# Sequence variation in a nanobody directed at a ferredoxin domain

The target was a (2Fe-2S) ferredoxin domain-containing protein from Eubacteriales, possibly a single domain of a longer chain. Such domains typically hold an iron-sulfur cluster through cysteines. The binder was a nanobody of 126 residues, and both chains were numbered sequentially.

Target sequence: MIELNVCIGSSCHVNGAHNVATSFQHLIEEYGLHDQINFAASFCMRQCGAQGVSVRLNGEPHRIAAESARTWFRENVLPLAGK

Starting nanobody: QVQLVESGGGLVQPGGSLRLSCAASGSDLSIKATGWYRQAPGKQRELVAHIYPDGRIDFADSVKGRFTISRDNAKNTVYLQMNSLKPEDTAVYYCNERPVEETPDGLQINYTKASWGQGTQVTVSS

Modelled complex:
Amino acid sequence: MIELNVCIGSSCHVNGAHNVATSFQHLIEEYGLHDQINFAASFCMRQCGAQGVSVRLNGEPHRIAAESARTWFRENVLPLAGK
Amino acid sequence: QVQLVESGGGLVQPGGSLRLSCAASGSDLSIKATGWYRQAPGKQRELVAHIYPDGRIDFADSVKGRFTISRDNAKNTVYLQMNSLKPEDTAVYYCNERPVEETPDGLQINYTKASWGQGTQVTVSS
């Protein structure tokens, strides 16, 4: 089971966290990954910076730009699901 | 079985107001993350607002200051008050609910296990 988490706290919200979460939802639906990915959102994980959205993939922290969310998902998450 | 029924949509002039309702059965919205989303023709569904069990609220930037969201626990219903409506607010509006878990890091909202309503049309036109 792939664990995917997005921070939706105040600073990440300003940086587009809900756009990231919506993009991830759409991609999980597009690739049929509901049985392989446990996708959740959490309020601020104290990894807030001046830029980007905090994401965890199998516990590993990442910081991504909201506009890069789809590309990041395809490059980092799909290989784990064997896509 | 969770059922969500949206109501309150309709045709309204620019600058007008509507109040949408999302009534739930089979789920207690006081302990869920409840959201409003909208989808205009030819566009992807986008977030409008969320309300959480602890009372926190999130809005999309495009609706801040114009929309408010509230929950009536006695009626198991979440409302979206839409004021100062613009033609770009025209869409089908959906509500959803998501399971919430308390963790040492705070509330965690499950995005994999959402339940969705069937939607209500909002049209803002002269």
């Amino acid at each position: 089971m792939i664990e995917l988490n997005v921070c939706i706290g105040s600073s990440c919200h300003v940086n587009g966290a809900h756009n990231v979460a919506t993009s991830f939802q759409h991609l999980i639906e597009e690739y049929g990954l509901h049985d392989q990915i446990n996708f959740a959102a959490s309020f601020c994980m104290r990894q807030c910076g001046a830029q980007g959205v905090s994401v965890r993939l199998n516990g590993e922290p990442h910081r991504i730009a909201a506009e890069s969310a789809r590309t990041w998902f395809r490059e980092n998450v799909l290989p784990l699901a064997g896509k | 079985q969770v059922q969500l029924v949206e109501s309150g949509g309709g045709l309204v002039q620019p600058g007008g107001s509507l109040r949408l309702s999302c009534a739930a059965s089979g789920s207690d919205l006081s302990i869920k993350a409840t959201g409003w989303y909208r989808q205009a023709p030819g566009k992807q569904r986008e977030l409008v607002a969320h309300i959480y069990p602890d009372g926190r609220i999130d809005f999309a930037d495009s609706v801040k200051g114009r929309f408010t969201i509230s929950r009536d626990n006695a009626k198991n219903t979440v409302y979206l008050q839409m004021n100062s409506l613009k033609p770009e607010d025209t869409a089908v509006y959906y509500c959803n609910e998501r399971p919430v878990e308390e963790t040492p890091d705070g509330l965690q909202i499950n995005y994999t296990k959402a339940s969705w309503g069937q939607g209500t049309q909002v049209t803002v036109s002269s």

The target site combined a helical face (Asn15, His18, Ala21, Gln25, His26, Glu29) with a largely apolar strand edge (Ile37 to Ser42) and the loop residues Ile8 and Phe43. In the starting design, CDR3 ran along the strand through backbone hydrogen bonds, CDR2 covered His18 and Phe43, and framework Arg45 formed a salt bridge with target Glu29.

Structures and changes in binding alike were computed, the latter from a structure prediction model's scoring of the interface; nothing was measured, and real binding remains unknown. The starting design served as the first parent.

## 1. Positions 52, 56 and 108

The first variant carried phenylalanine in place of Tyr52, threonine in place of Arg56 (both CDR2) and isoleucine in place of Gln108 (CDR3). Tyr52 had lain against target Ile8 and Phe43, Arg56 against Phe43, and Gln108 against Ala40. Predicted affinity was greatly decreased relative to the parent, which was retained. The model placed none of the new side chains reliably. Threonine is much shorter than arginine and may have given up the contact with Phe43, but the three effects could not be separated.

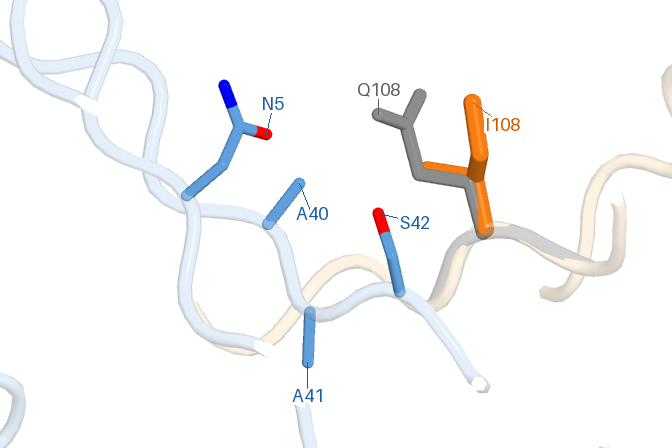
Isoleucine (orange) in place of Gln108 (gray) on the binder, with target residues Asn5, Ala40, Ala41 and Ser42 in blue. These views use one predicted model apiece and draw its polar contacts as dashes; the discussion ignores those that don't recur across predictions.

## 2. Positions 105, 109 and 110

Three CDR3 mutations followed: tryptophan in place of Asp105, arginine in place of Ile109 and aspartate in place of Asn110. Ile109 had covered target Phe43 and shared a backbone hydrogen bond with Ala41; Asp105 and Asn110 had made only slight contacts. The takeaway for this trio was that binding was predicted to deteriorate severely, and the parent stood. No dependable new contacts were obtained. A likely contributor was the charge of arginine, poorly suited to the apolar surroundings of Ile109.

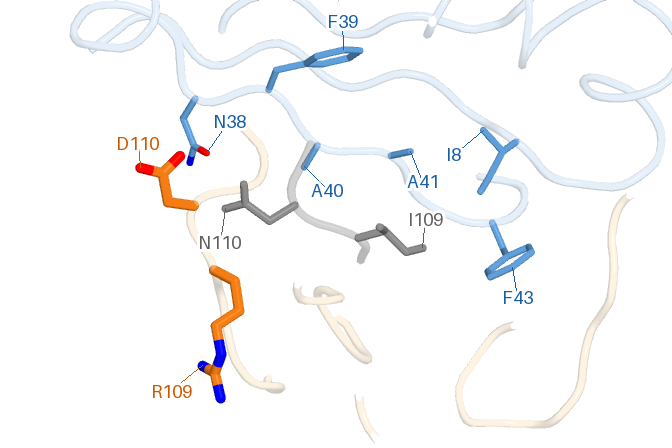
Arginine in place of Ile109 and aspartate in place of Asn110, laid onto the earlier design's pose, near target Asn38, Phe39, Ala41 and Phe43.

## 3. Position 111

This variant held a single mutation, glutamate in place of Tyr111 in CDR3. The tyrosine ring had rested on target Ala21, Phe39 and Ala41, while its backbone hydrogen-bonded with that of Phe39. Where glutamate was introduced, the binder's modelled affinity slipped by a wide margin, and the parent was kept. The interface could no longer be placed with confidence. Glutamate offers a negative charge instead of an aromatic ring, which probably suited this apolar patch badly.

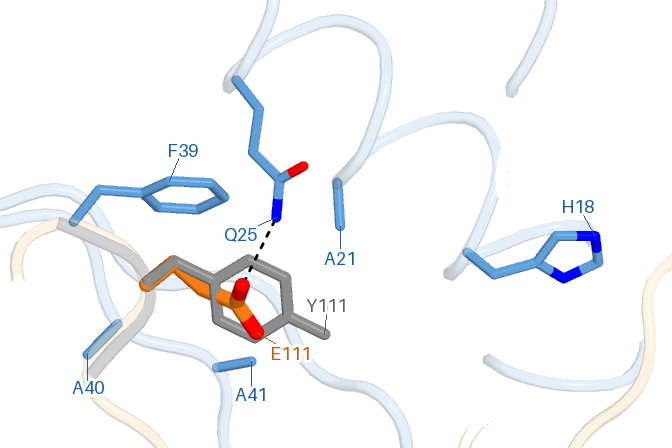
Glutamate in place of Tyr111, with target residues Ala21, Gln25, Phe39 and Ala41 among those drawn.

## 4. Position 50

Valine was placed in place of His50 in CDR2, a residue that had only grazed target His18. The predicted outcome was essentially no change in affinity, and the mutation was not carried forward. Valine made the same marginal contact with His18. The salt bridge between binder Arg45 and target Glu29 disappeared from the model, yet without a visible penalty, which the contacts did not explain.

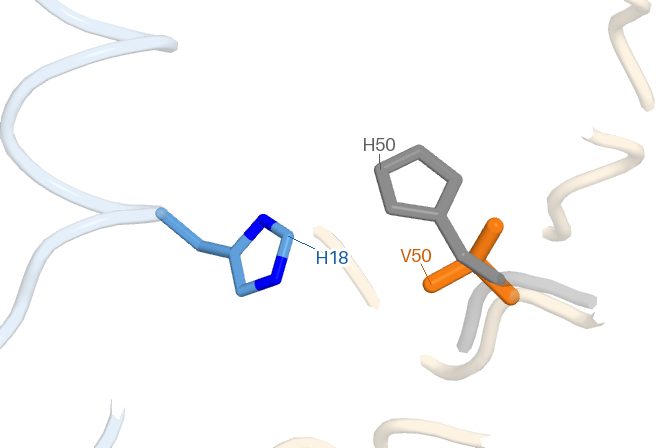
Valine in place of His50, beside target His18.

## 5. Positions 107, 109 and 112

In CDR3, phenylalanine stood in place of Leu107, leucine in place of Ile109 and arginine in place of Thr112. Leu107 and Ile109 had both covered target Phe43. Thr112 had hydrogen-bonded to the backbone of target Phe39 through both its backbone and its side chain. Affinity was predicted to be greatly decreased relative to the parent, which remained in place. No trustworthy contacts emerged for the new residues. The first two mutations kept apolar character, so the long, charged arginine was the more obvious suspect, though this was not isolated.

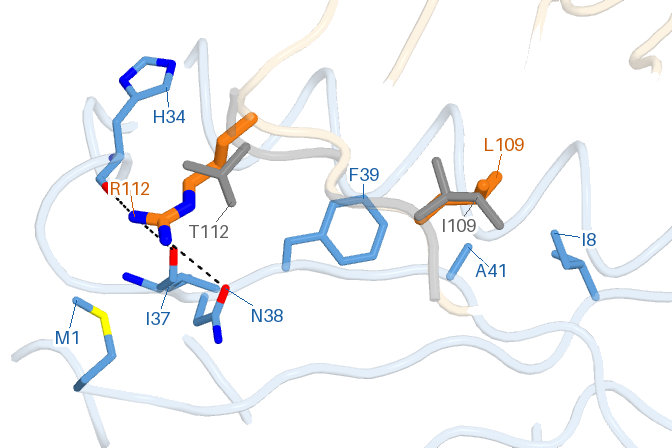
Arginine in place of Thr112 and leucine in place of Ile109, near target Ile37, Asn38, Phe39 and Ala41.

## 6. Positions 56, 98 and 111

This variant combined isoleucine in place of Arg56, histidine in place of Arg98 and lysine in place of Tyr111. Arg56 had contacted target Phe43, Arg98 had hydrogen-bonded to Gln25, and Tyr111 had rested on Ala21, Phe39 and Ala41. For the combination, binding was predicted to deteriorate heavily, and the parent was unchanged. The model offered no firm placement of the three side chains. Lysine, like glutamate before it, brought charge to the apolar patch under Tyr111, a plausible part of the loss.

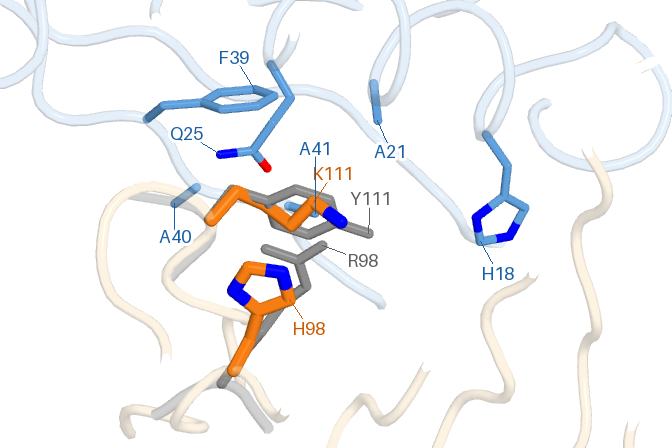
Lysine in place of Tyr111 and histidine in place of Arg98, with target Ala21, Gln25, Phe39 and Ala41 among those drawn.

## 7. Position 58

Histidine was introduced in place of Asp58 in CDR2, where the aspartate had contacted and hydrogen-bonded with target His18. With this mutation, the binder's affinity was predicted to climb, and the variant became the new parent. His58 lay against both Asn15 and His18 and hydrogen-bonded to Asn15, while binder Tyr52 gained a hydrogen bond to His18. The larger, aromatic side chain probably covered more of the helix than aspartate could.

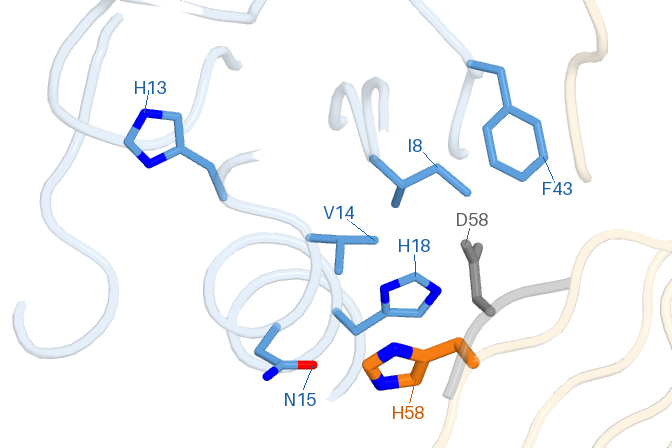
Histidine in place of Asp58, with target residues Ile8, Asn15, His18 and Phe43 among those drawn.

## 8. Position 106

With His58 now in the parent, leucine was placed in place of Gly106 in CDR3, a glycine that had only skimmed target Phe43. The predicted outcome was a loss of affinity, and the parent was retained. Leu106 nevertheless gained contact with target Ser42, so the contacts did not account for the result. Glycine is unusually flexible, and a bulky replacement may have strained the loop.

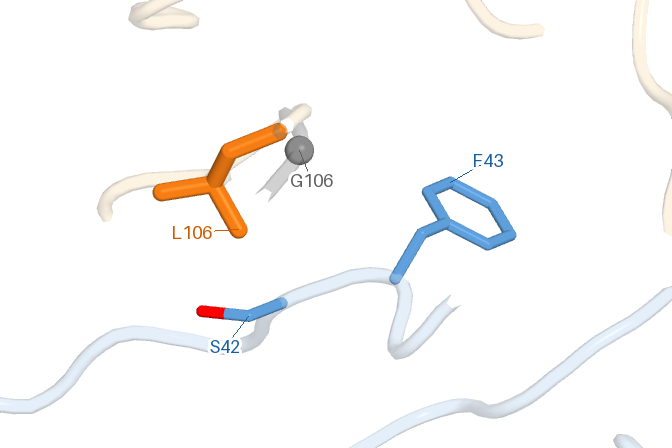
Leucine in place of Gly106, near target Ser42 and Phe43.

## 9. Positions 52, 98 and 112

Phenylalanine in place of Tyr52 was combined with glutamine in place of Arg98 and glycine in place of Thr112. Tyr52 had touched target Ile8 and Phe43 and hydrogen-bonded to His18; Arg98 had hydrogen-bonded to Gln25; and the Thr112 side chain had reached the backbone of Ile37 and Phe39. Affinity was predicted to be far lower than the parent's, so none of the three was kept. No confident contacts replaced the old ones. Glycine has no side chain with which to keep the threonine's hydrogen bonds, a likely part of the loss.

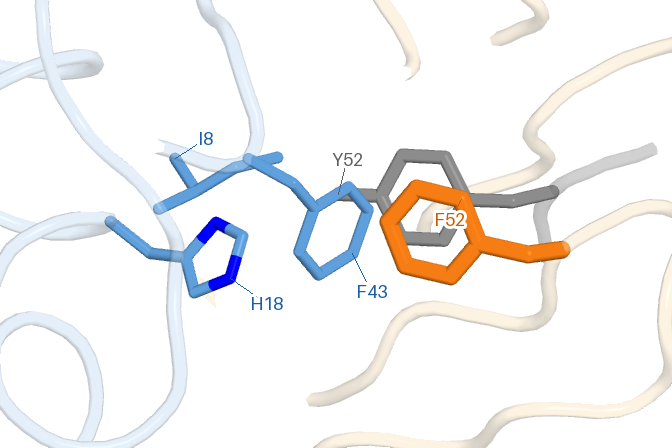
Phenylalanine in place of Tyr52, near target Ile8, His18 and Phe43.

## 10. Positions 52, 98 and 105

Phenylalanine in place of Tyr52 appeared again, now with lysine in place of Arg98 and serine in place of Asp105, the last a residue with only slight contact to target Phe43 and Cys44. The contacts of Tyr52 and Arg98 were those just described. The takeaway for this trio was a predicted improvement in binding, and all three mutations were carried forward with His58. Phe52 covered Ile8, His18 and Phe43, whereas Lys98 only brushed Gln25. Elsewhere, Asn110 hydrogen-bonded to Asn38, Tyr111 reached Gln25 and Thr112 reached Ile28. The apolar ring of phenylalanine suited its surroundings, but credit could not be divided among the three.

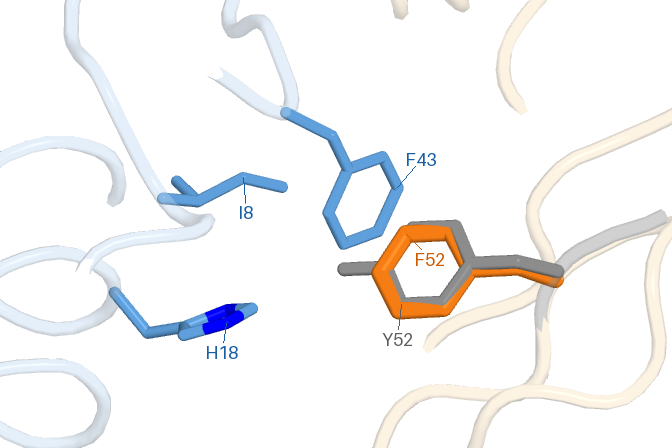
Phenylalanine in place of Tyr52, with target Ile8, His18 and Phe43.

## 11. Positions 107, 111 and 112

Against the new parent, tyrosine stood in place of Leu107, arginine in place of Tyr111 and proline in place of Thr112. Leu107 had covered target Phe43 and shared a backbone hydrogen bond with it; Tyr111 had spanned Ala21, Gln25, Phe39 and Ala41; Thr112 had touched Ile28 and hydrogen-bonded with Phe39. Where these changes were made, modelled affinity slipped drastically, and the parent was kept. The new side chains could not be located reliably. Charged arginine probably fitted the apolar patch poorly.

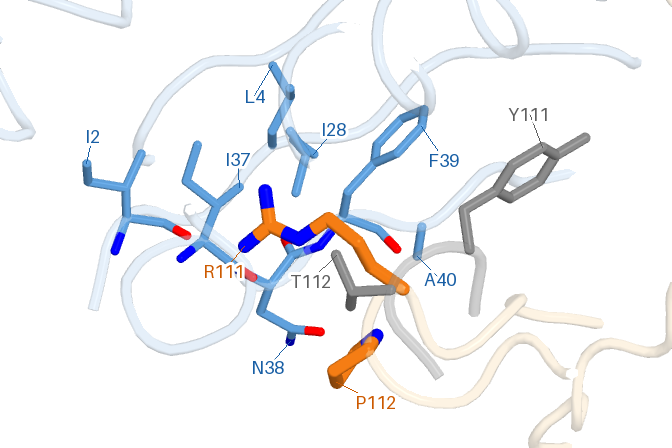
Arginine in place of Tyr111 and proline in place of Thr112, laid onto the earlier design's pose, near target Ile28, Ile37, Asn38 and Phe39.

## 12. Positions 52, 109 and 111

Aspartate in place of Phe52 was joined by phenylalanine in place of Ile109 and histidine in place of Tyr111. These residues had covered, respectively, Ile8, His18 and Phe43; Phe43; and the patch from Ala21 to Ala41. The predicted outcome was a large loss of affinity, leaving the parent in place. No reliable contacts were returned. Aspartate put a charge where an apolar ring had been, one plausible cause among three changes.

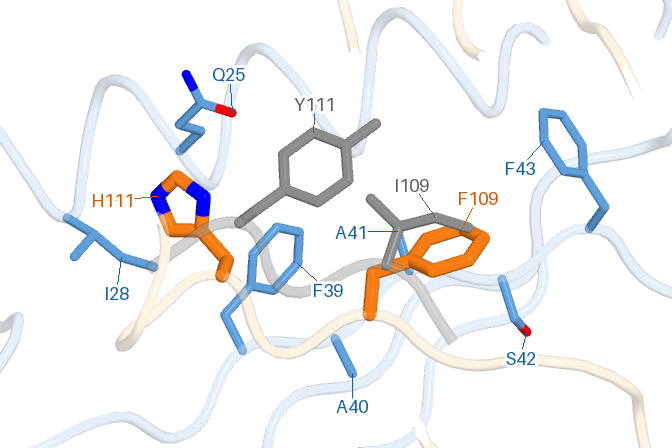
Histidine in place of Tyr111 and phenylalanine in place of Ile109, with target Gln25, Phe39, Ala41 and Phe43 among those drawn.

## 13. Positions 52, 56 and 114

This variant carried histidine in place of Phe52, isoleucine in place of Arg56 and methionine in place of Ala114, a CDR3 residue only grazing target Gln25. Phe52 had covered Ile8, His18 and Phe43, and Arg56 had also contacted Phe43. Affinity was predicted to be greatly decreased relative to the parent, which was retained. Here contacts could be read: His52 kept only Phe43, Ile56 merely skimmed Ser10, and Met114 changed little. Hydrogen bonds from Gln44 to Arg70 and from Asn110 to Asn38 were also lost, despite some new contacts elsewhere. Histidine, more polar than phenylalanine, probably suited the site less well.

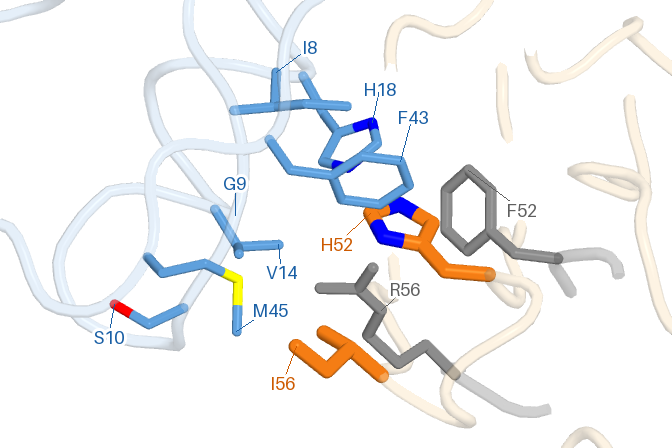
Histidine in place of Phe52 and isoleucine in place of Arg56, with target Ile8, Ser10, His18 and Phe43 among those drawn.

## 14. Positions 107, 111 and 112

Methionine in place of Leu107, arginine in place of Tyr111 and isoleucine in place of Thr112 altered the same three CDR3 residues as two trials before last, with the same parental contacts at stake. For this set, binding was predicted to deteriorate profoundly, and the parent stood. The model settled on no clear arrangement. Isoleucine lacks the hydroxyl of threonine, so the side-chain hydrogen bond to the backbone of Phe39 could not be kept.

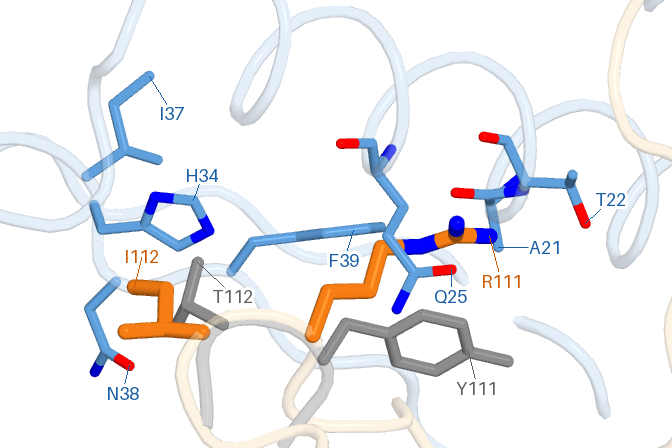
Arginine in place of Tyr111 and isoleucine in place of Thr112, laid onto the earlier design's pose, near target Ala21, Gln25, Ile37 and Phe39.

## 15. Positions 56, 111 and 112

Tryptophan was placed in place of both Arg56 and Tyr111, with glutamate in place of Thr112. The parent residues had contacted Phe43, the Ala21 to Ala41 patch, and Ile28 with Phe39, respectively. With these mutations, the binder's affinity was predicted to fall steeply, and the parent was kept. No new contacts could be trusted. Tryptophan preserved aromaticity at position 111 but is larger than tyrosine, and may have been too bulky there.

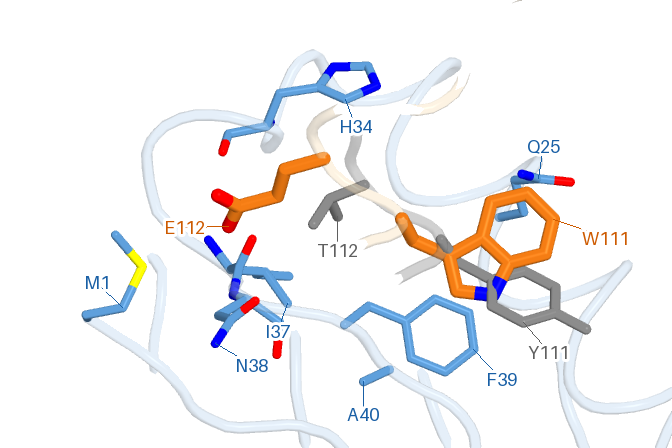
Tryptophan in place of Tyr111 and glutamate in place of Thr112, laid onto the earlier design's pose, near target Gln25, Ile37, Asn38 and Phe39.

## 16. Positions 58, 111 and 112

Aspartate in place of His58 restored the starting residue, alongside arginine in place of Tyr111 and leucine in place of Thr112. His58 had lain against target Asn15 and His18; the two CDR3 residues had held the contacts already described. The predicted outcome was a severe loss of affinity, and the parent was again retained. The altered residues had no dependable placement. Charge at position 111 and a missing hydroxyl at 112 were both plausible causes.

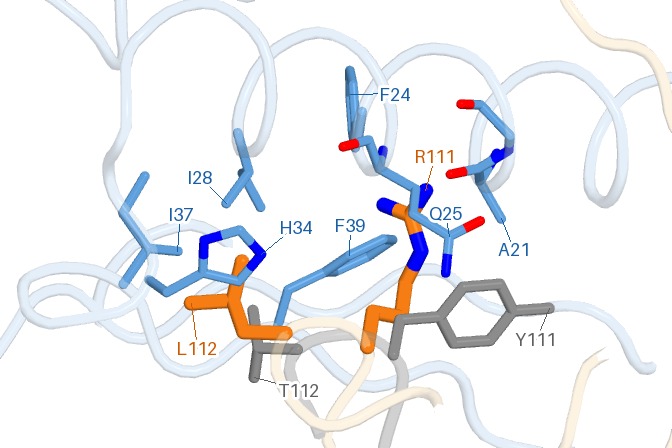
Arginine in place of Tyr111 and leucine in place of Thr112, laid onto the earlier design's pose, near target Ala21, Gln25, Ile28 and Phe39.

## The final design

The best design was therefore the variant from the tenth trial, with Phe52, His58, Lys98 and Ser105. Its predicted affinity was far above that of the starting nanobody, although confidence in the modelled interface was only moderate.

Final nanobody: QVQLVESGGGLVQPGGSLRLSCAASGSDLSIKATGWYRQAPGKQRELVAHIFPDGRIHFADSVKGRFTISRDNAKNTVYLQMNSLKPEDTAVYYCNEKPVEETPSGLQINYTKASWGQGTQVTVSS

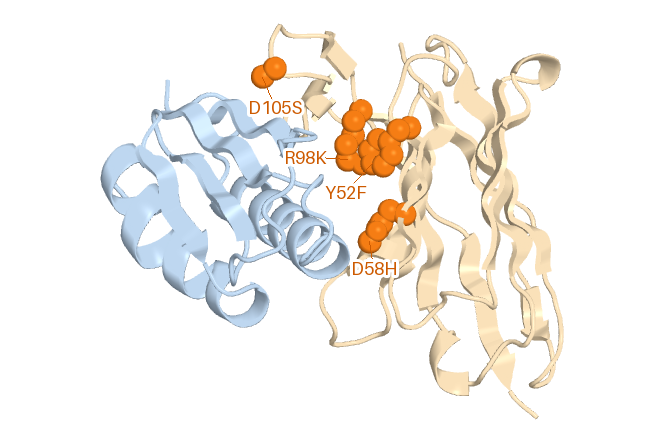
The whole final complex, with the target in pale blue, the binder in pale orange and the side chains that differ from the start as orange spheres.

## What this target wants from a binder

The predictions favored a CDR3 that lined the strand from Ile37 to Phe43. Tyr111 was central: glutamate alone was strongly unfavorable, and lysine, arginine, histidine and tryptophan all failed in combinations. A tyrosine-sized aromatic ring, without charge, was the safest choice. Thr112 appeared to need its small hydroxyl side chain, and Leu107 and Ile109 their apolar ones, although every substitution at these three positions came with others. Gly106 was best left as glycine.

In CDR2, histidine at position 58 was favored over aspartate for meeting Asn15 and His18, the clearest single gain. Position 52 favored an aromatic, apolar residue facing Ile8, His18 and Phe43; phenylalanine succeeded in one combination and failed in two, so its companions mattered. Arg56 was best retained, since threonine, isoleucine and tryptophan appeared only in failing sets. Position 50 tolerated valine. Lysine at 98 and serine at 105 were acceptable in the best design, but their separate contributions remained unknown. Above all, the predictions advised against placing charge on the apolar strand surface and against changing several CDR3 contact residues at once.